User: Which surface does this antibody Fv cover on the helicase C-terminal domain of TGBp1, the movement and silencing protein of Potato virus X?

Target: ETSFRVPRKVADLIAGCGFDFETNSQEEGHLEITGIFKGPLLGKVIAIDEESETTLSRHGVEFVKPCQVTGLELKVVTIVSAAPIEEIGQSTAFYNAITRSKGLTYVRAGT

Starting Fv: VH: EVQLVQSGAEVKKPGSSVKVSCKASGGNFSNHGISWVRQAPGQGLEWMGVIPLFVEKENYAQKFQGRVTITADESTSTAYMELSSLRSEDTAVYYCARGGRTGYYLDYWGQGTLVTVSS VL: NFMLTQPHSVSESPGKTVTISCTRSSGSINDFYVQWYQQRPGSAPTTVIYEDSKRPSGVPDRFSGSIDSSSNSASLTISGLKTEDEADYYCQSNPFFKPNLVFGGGTKLTVL

The two are predicted to dock like this:
């Protein structure tokens, strides 16, 4: 799949996870990956599993699910996952969430 | 080399406002925030707030909510902190500091701006 | 909402080792990061430890940071103490998810 909006750093991550994905975007973008509690939640917060939804709700944090942002282009996104990055790379929810980014991307994942 | 250069010292009357600038150079600031930290004479460091990214909403310490406004101009790489309704207790050195990549630490500090509030 | 508590002052002789503590009042300290800043008289702070134990470029390895889960505290340890280490030291940490920062009250280190 080829995108015109997804930044190169995000496209490289997606391709490294085994998806057939390319971008024509000229934007390098920004990608920062930390543990779930090791960075602030910036921009649109997208929870990609039920455990992360529960954790965010417990802390009073507003979030959306990937289905709620389908087709949108977002300048700043934070993806929250209870599972570690090594496990979420094959997730359709992760793919759908991270491909909404056109700029700054933050991944807060389990360890 | 990253540098943060702040505007000069100011003397203000109670009830007025002050606006301090912080110009960043020597780095990529599109993915870094700017925090403001003050220090009253003989006292410790007190975090006031942050503009975490140029396109993101500011966040303020509760103590300053309603009196502080933090803004930034991406085209000039300059952040601003404005504090209104000044009182003598606001006499302090005001520092800007750049947020690190993870957003929970400060990696570079400005030189500080002394604001004196006296009648 | 949490506080970071530091001793008001510590002192030690040149060449010796000093440890400055920083205790978090709520939330497990392991869930967060702790930073340490050094401030010499009349100067802006500088970062000496970030993300619990990492040193910025140019900070000597005699500065080290550690976390003790059982006491819910962090420590800054300075070995081979030098007179130029005489300064105020502040710890800093974060809450869950928000970009807010919290500083400890500071510790004055005197090198005798």

Reply: It covers the target loop from I36 to L42, along with a helix carrying T55, L56 and H59 and strands carrying H30, E32, V76, L104 and Y106. Numbering is sequential along each chain, not by an antibody scheme. All structures and effects of changes here come from computer predictions, not measurements.

User: What does light-chain N30G do in the first trial?

Reply: N30 hydrogen-bonds to target K38 through its backbone. The variant ranks about level with the start, which remains the template, the best design so far. Glycine keeps the bond, which needs no side chain, and that probably explains the tie despite some reshuffled heavy-chain contacts.

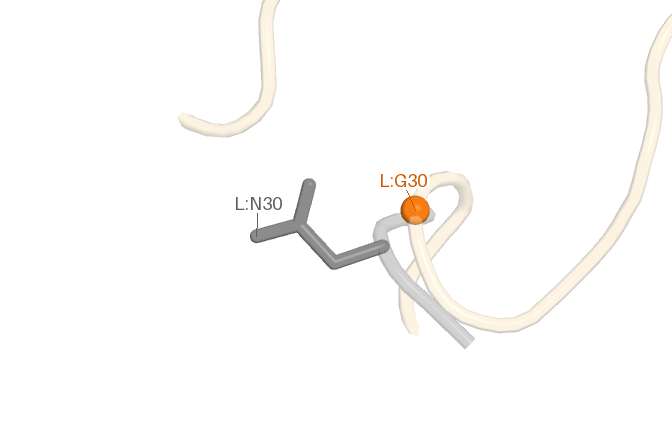
Light-chain N30G, with the old side chain gray and the new residue orange; target residues, blue in close-ups, are too distant to appear here. These views use one predicted model apiece and draw its polar contacts as dashes; the text follows the consensus of the predictions, so the two can differ.

User: And a glycine in the heavy chain, E56G?

Reply: E56 hydrogen-bonds to the backbone of target G43. With glycine, the modelled interaction gets weaker. The position has no steady contact left, and both the heavy-chain N31 bond to target H30 and the heavy-chain R101 salt bridge to target E32 disappear. The glutamate may help hold this side of the interface in place.

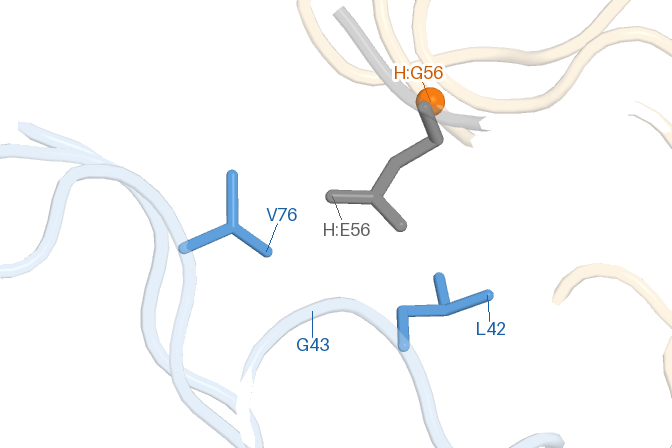
Heavy-chain E56G beside target L42, G43 and V76.

User: How does light-chain Y33W fare?

Reply: Y33 lies against target K38. Tryptophan ranks slightly higher and enters the template. It keeps that contact and adds a hydrogen bond to the K38 backbone, so the indole probably helps by offering both a broad face and an NH donor.

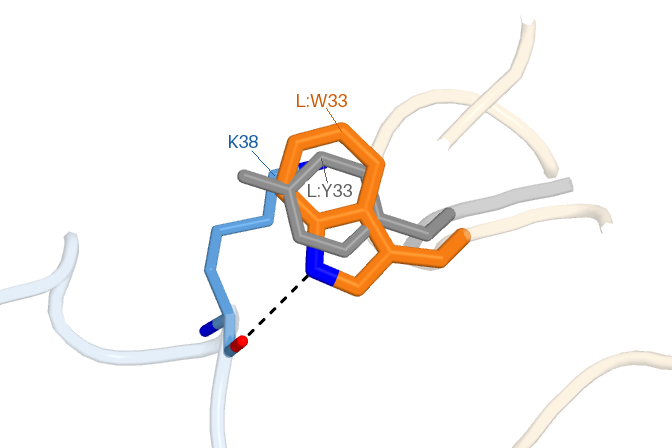
Light-chain Y33W with target K38.

User: What about heavy-chain T102S + light-chain F96P?

Reply: T102 only grazes the target, around E32, T34, K38 to P40 and R108, while F96 rests on target F37 and H59. The modelled interaction gets slightly stronger, and both changes are carried forward. S102 hydrogen-bonds to target E32 and meets Y106, and P96 keeps both of the phenylalanine's partners. Heavy-chain F54 gains target L42 and L104, while heavy-chain R101 replaces N31 in bonding to target H30. Serine may place its hydroxyl better, or proline may stiffen its loop, but this trial cannot separate them.

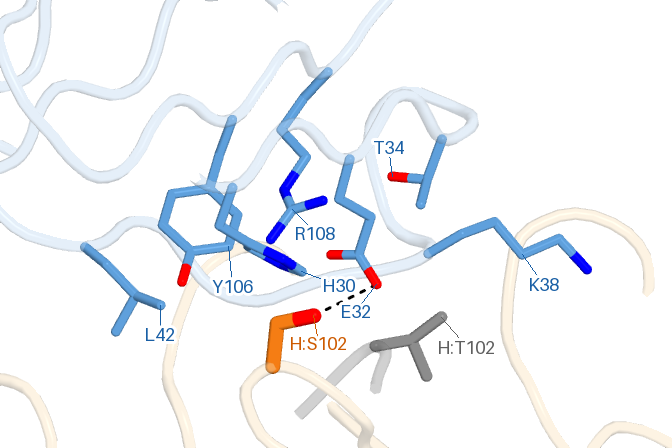
Heavy-chain T102S among target residues including H30, E32, T34 and Y106.

User: What happens with heavy-chain F54Y?

Reply: F54 now sits against target L42 and L104. The ranking hardly moves, so the template stays. Tyrosine makes no steady contact, perhaps because its hydroxyl suits the leucines poorly. Its neighbours may compensate, as heavy-chain L53 reaches target Y106 and heavy-chain V55 reaches target K75 and L104.

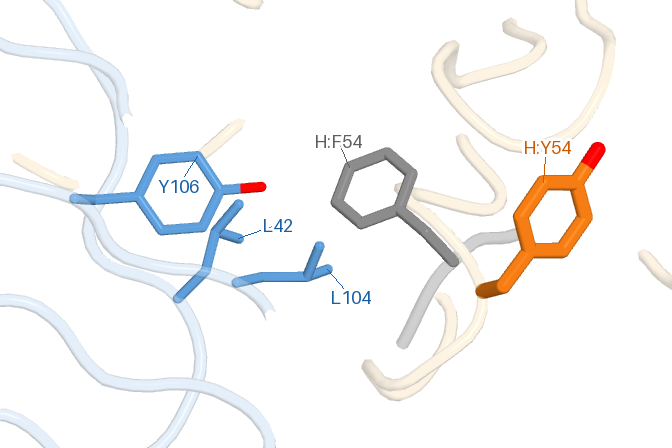
Heavy-chain F54Y near target L42, L104 and Y106.

User: And light-chain F97N?

Reply: F97 nestles among target I36, F37, L41, T55, L56, H59 and V61, with a backbone-to-backbone hydrogen bond to L41. Asparagine ranks lower. It touches only L41, bonding to its backbone, and the antibody shifts on the target. A small polar amide probably cannot fill this largely hydrophobic pocket.

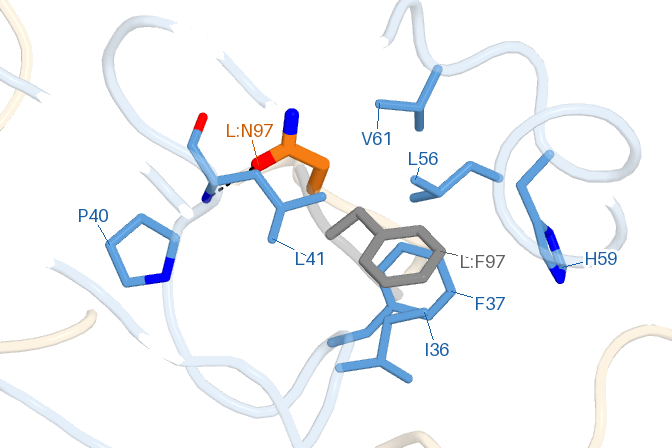
Light-chain F97N with target residues including F37, L41, L56, H59 and V61.

User: What does heavy-chain P52L do?

Reply: P52 has no steady target contact in the template. Leucine makes the modelled interaction stronger and is kept. It only brushes target L42, while a salt bridge appears between light-chain D52 and target K38. The local contact hardly explains the gain; replacing proline may let the loop, and with it the Fv, settle differently.

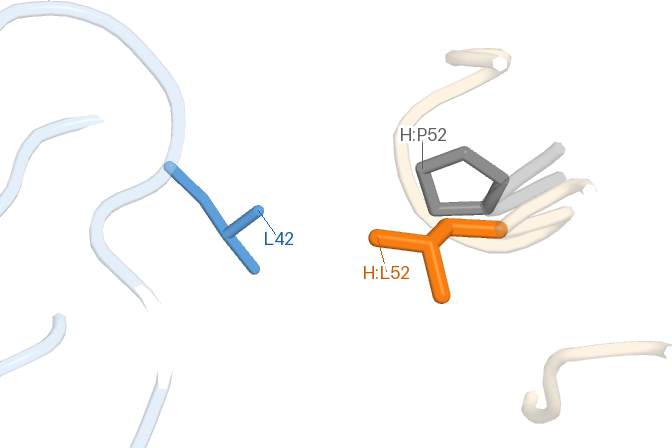
Heavy-chain P52L beside target L42.

User: How about light-chain P99I?

Reply: P99 makes only glancing contact with target P40. This variant ranks lower than the template. Isoleucine sits more fully against P40, but the salt bridge from light-chain D52 to target K38 is lost. The proline may maintain a loop shape that matters more than the added contact.

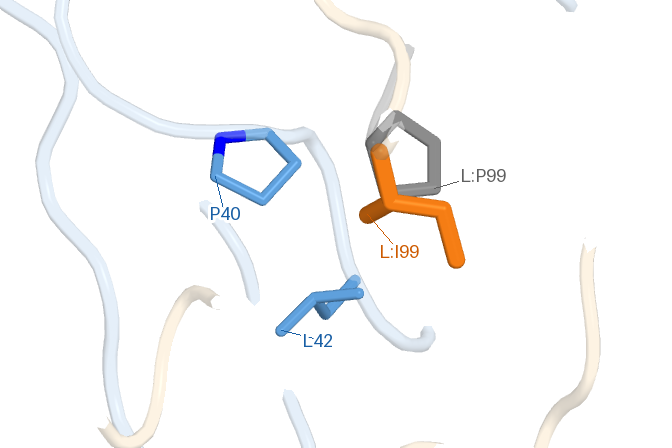
Light-chain P99I near target P40 and L42.

User: What comes of light-chain F97T?

Reply: F97 occupies the pocket between the target's loop and helix. With threonine, the modelled interaction gets much weaker. The backbone bond to target L41 survives, as does contact with L41 and V61, but I36, F37 and the helix are no longer reached. That suggests the backbone bond cannot make up for the missing ring.

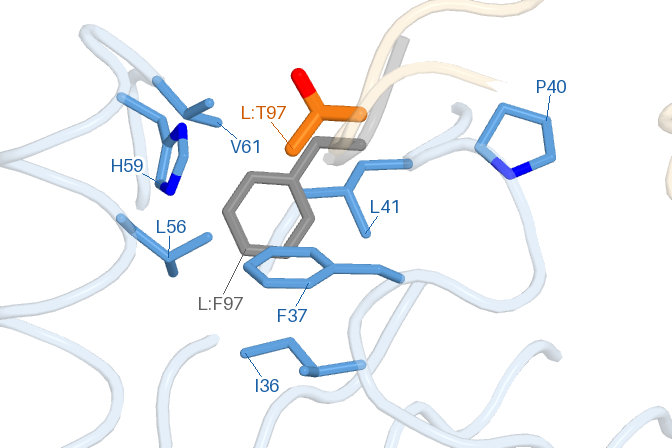
Light-chain F97T amid target residues including I36, F37, L41 and V61.

User: And heavy-chain V55Y + light-chain F97N?

Reply: V55 leans on target V76, and F97 fills its pocket. The pair ranks far lower. Y55 merely skims target P40 and L42, N97 holds only L41, and the antibody shifts. The vacated pocket probably contributes, though the tyrosine's share is unclear because it is not tried alone.

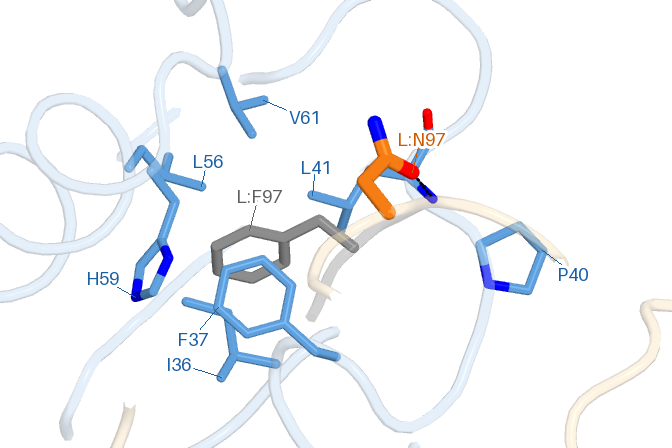
Light-chain F97N from this pair, with target residues including F37, L41 and H59.

User: What about light-chain F97N + P99I?

Reply: In the template, F97 is in the pocket and P99 is at the edge of target P40. Together the changes rank far lower. The antibody cannot be placed reliably, so no new contacts can be described. Each change ranks lower alone, and their costs plausibly compound within the same loop.

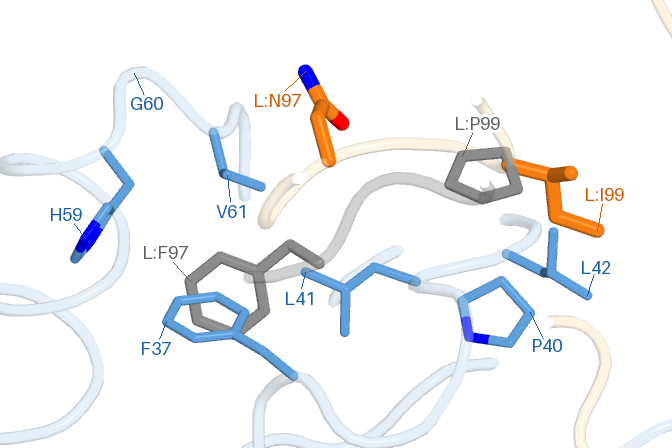
Light-chain F97N + P99I with target residues including F37, P40, L41 and H59.

User: How does light-chain F32W + K98F do?

Reply: F32 touches target F37 and bonds through its backbone to target K38, while K98 just reaches target P40. The modelled interaction becomes far weaker, and the docking is too uncertain for contacts to explain why. Tryptophan might crowd the target loop, or phenylalanine might disturb the loop carrying light-chain F97, but neither change is isolated.

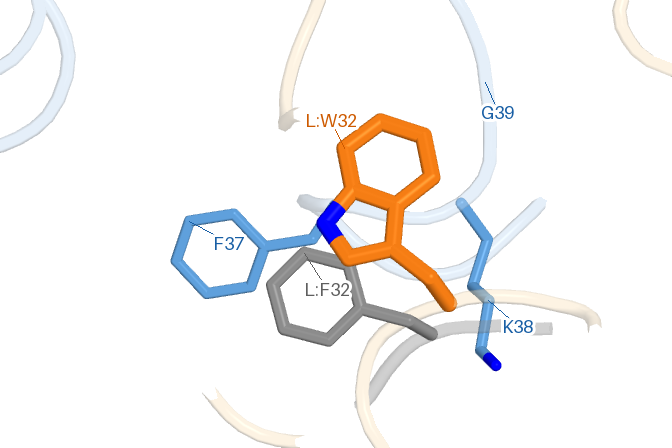
Light-chain F32W near target F37, K38 and G39.

User: And light-chain F32L + F97N?

Reply: Both phenylalanines contact target F37, with F97 also reaching the rest of the pocket. This design falls far lower in the ranking and has no dependable placement. Losing both rings around F37 may be the cause, though the effect of F32L alone is unknown.

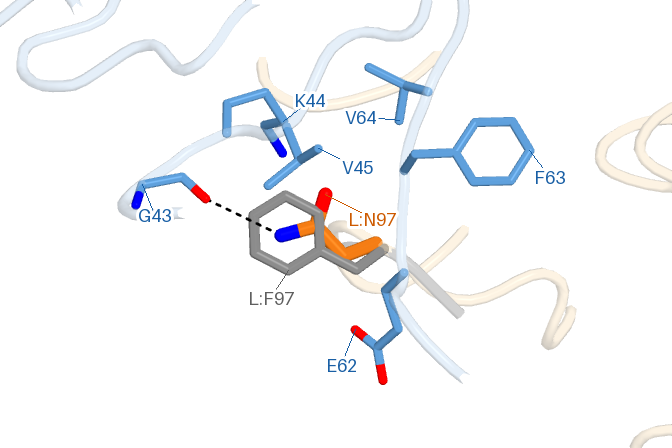
Light-chain F97N, with the old binder overlaid on the new pose, near target G43 to V45 and E62 to V64.

User: What does heavy-chain Y104S do?

Reply: Y104 lies along target K38, G39 and P40. Serine weakens the modelled interaction. It scarcely reaches those residues, although heavy-chain R101 gains a backbone bond to target Y106. Glycine leaves the target's backbone exposed here, and a flat ring probably covers it better than a short side chain can.

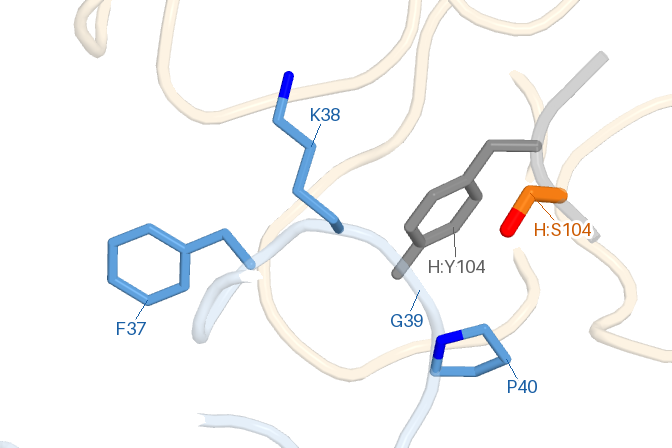
Heavy-chain Y104S beside target F37, K38, G39 and P40.

User: What about light-chain N30D + F97I?

Reply: N30 makes its backbone bond to target K38, and F97 spans the pocket. The combination ranks far lower. D30 keeps the bond. I97 retains target F37, L41, H59 and V61 and its own backbone bond, but loses I36, T55 and L56, and the light-chain D52 salt bridge also goes. Incomplete filling of the pocket would fit the other F97 variants, although the aspartate's charge could contribute.

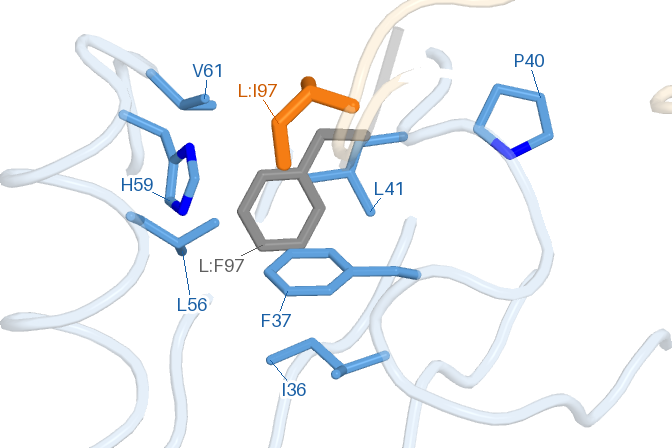
Light-chain F97I with target residues including I36, F37, L41, L56 and H59.

User: Which design ranks highest overall?

Reply: The template carrying heavy-chain P52L + T102S and light-chain Y33W + F96P. It ranks far higher than the start and its interface is predicted with confidence, though whether it really binds is unknown.

Final Fv: VH: EVQLVQSGAEVKKPGSSVKVSCKASGGNFSNHGISWVRQAPGQGLEWMGVILLFVEKENYAQKFQGRVTITADESTSTAYMELSSLRSEDTAVYYCARGGRSGYYLDYWGQGTLVTVSS VL: NFMLTQPHSVSESPGKTVTISCTRSSGSINDFWVQWYQQRPGSAPTTVIYEDSKRPSGVPDRFSGSIDSSSNSASLTISGLKTEDEADYYCQSNPPFKPNLVFGGGTKLTVL

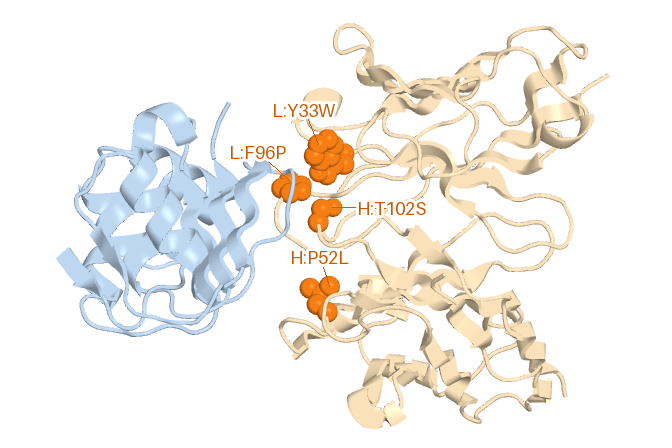
The whole final complex, with the target pale blue, the binder pale orange and side chains that differ from the start as orange spheres.

User: So what does this target want from a binder?

Reply: The predictions favor aromatic side chains around the target's I36 to L42 loop. The clearest case is phenylalanine at light-chain 97, which fills the pocket between loop and helix while bonding to the backbone of target L41. Heavy-chain Y104 covers target K38 to P40, and light-chain F32 and P96 meet target F37. Target K38 is held by the light chain through the ring and hydrogen bond of W33, the charge of D52 and the backbones of residues 30 and 32.

On the heavy-chain side, the predictions favor leucine over proline at 52 and glutamate over glycine at 56, with V55 against target V76 and R101 bonding to target H30. Tyrosine is tolerated at heavy-chain 54, as is glycine at light-chain 30.

They argue against smaller or polar residues at light-chain 97, serine at heavy-chain 104, isoleucine in place of light-chain P99, and the light-chain pair F32W + K98F.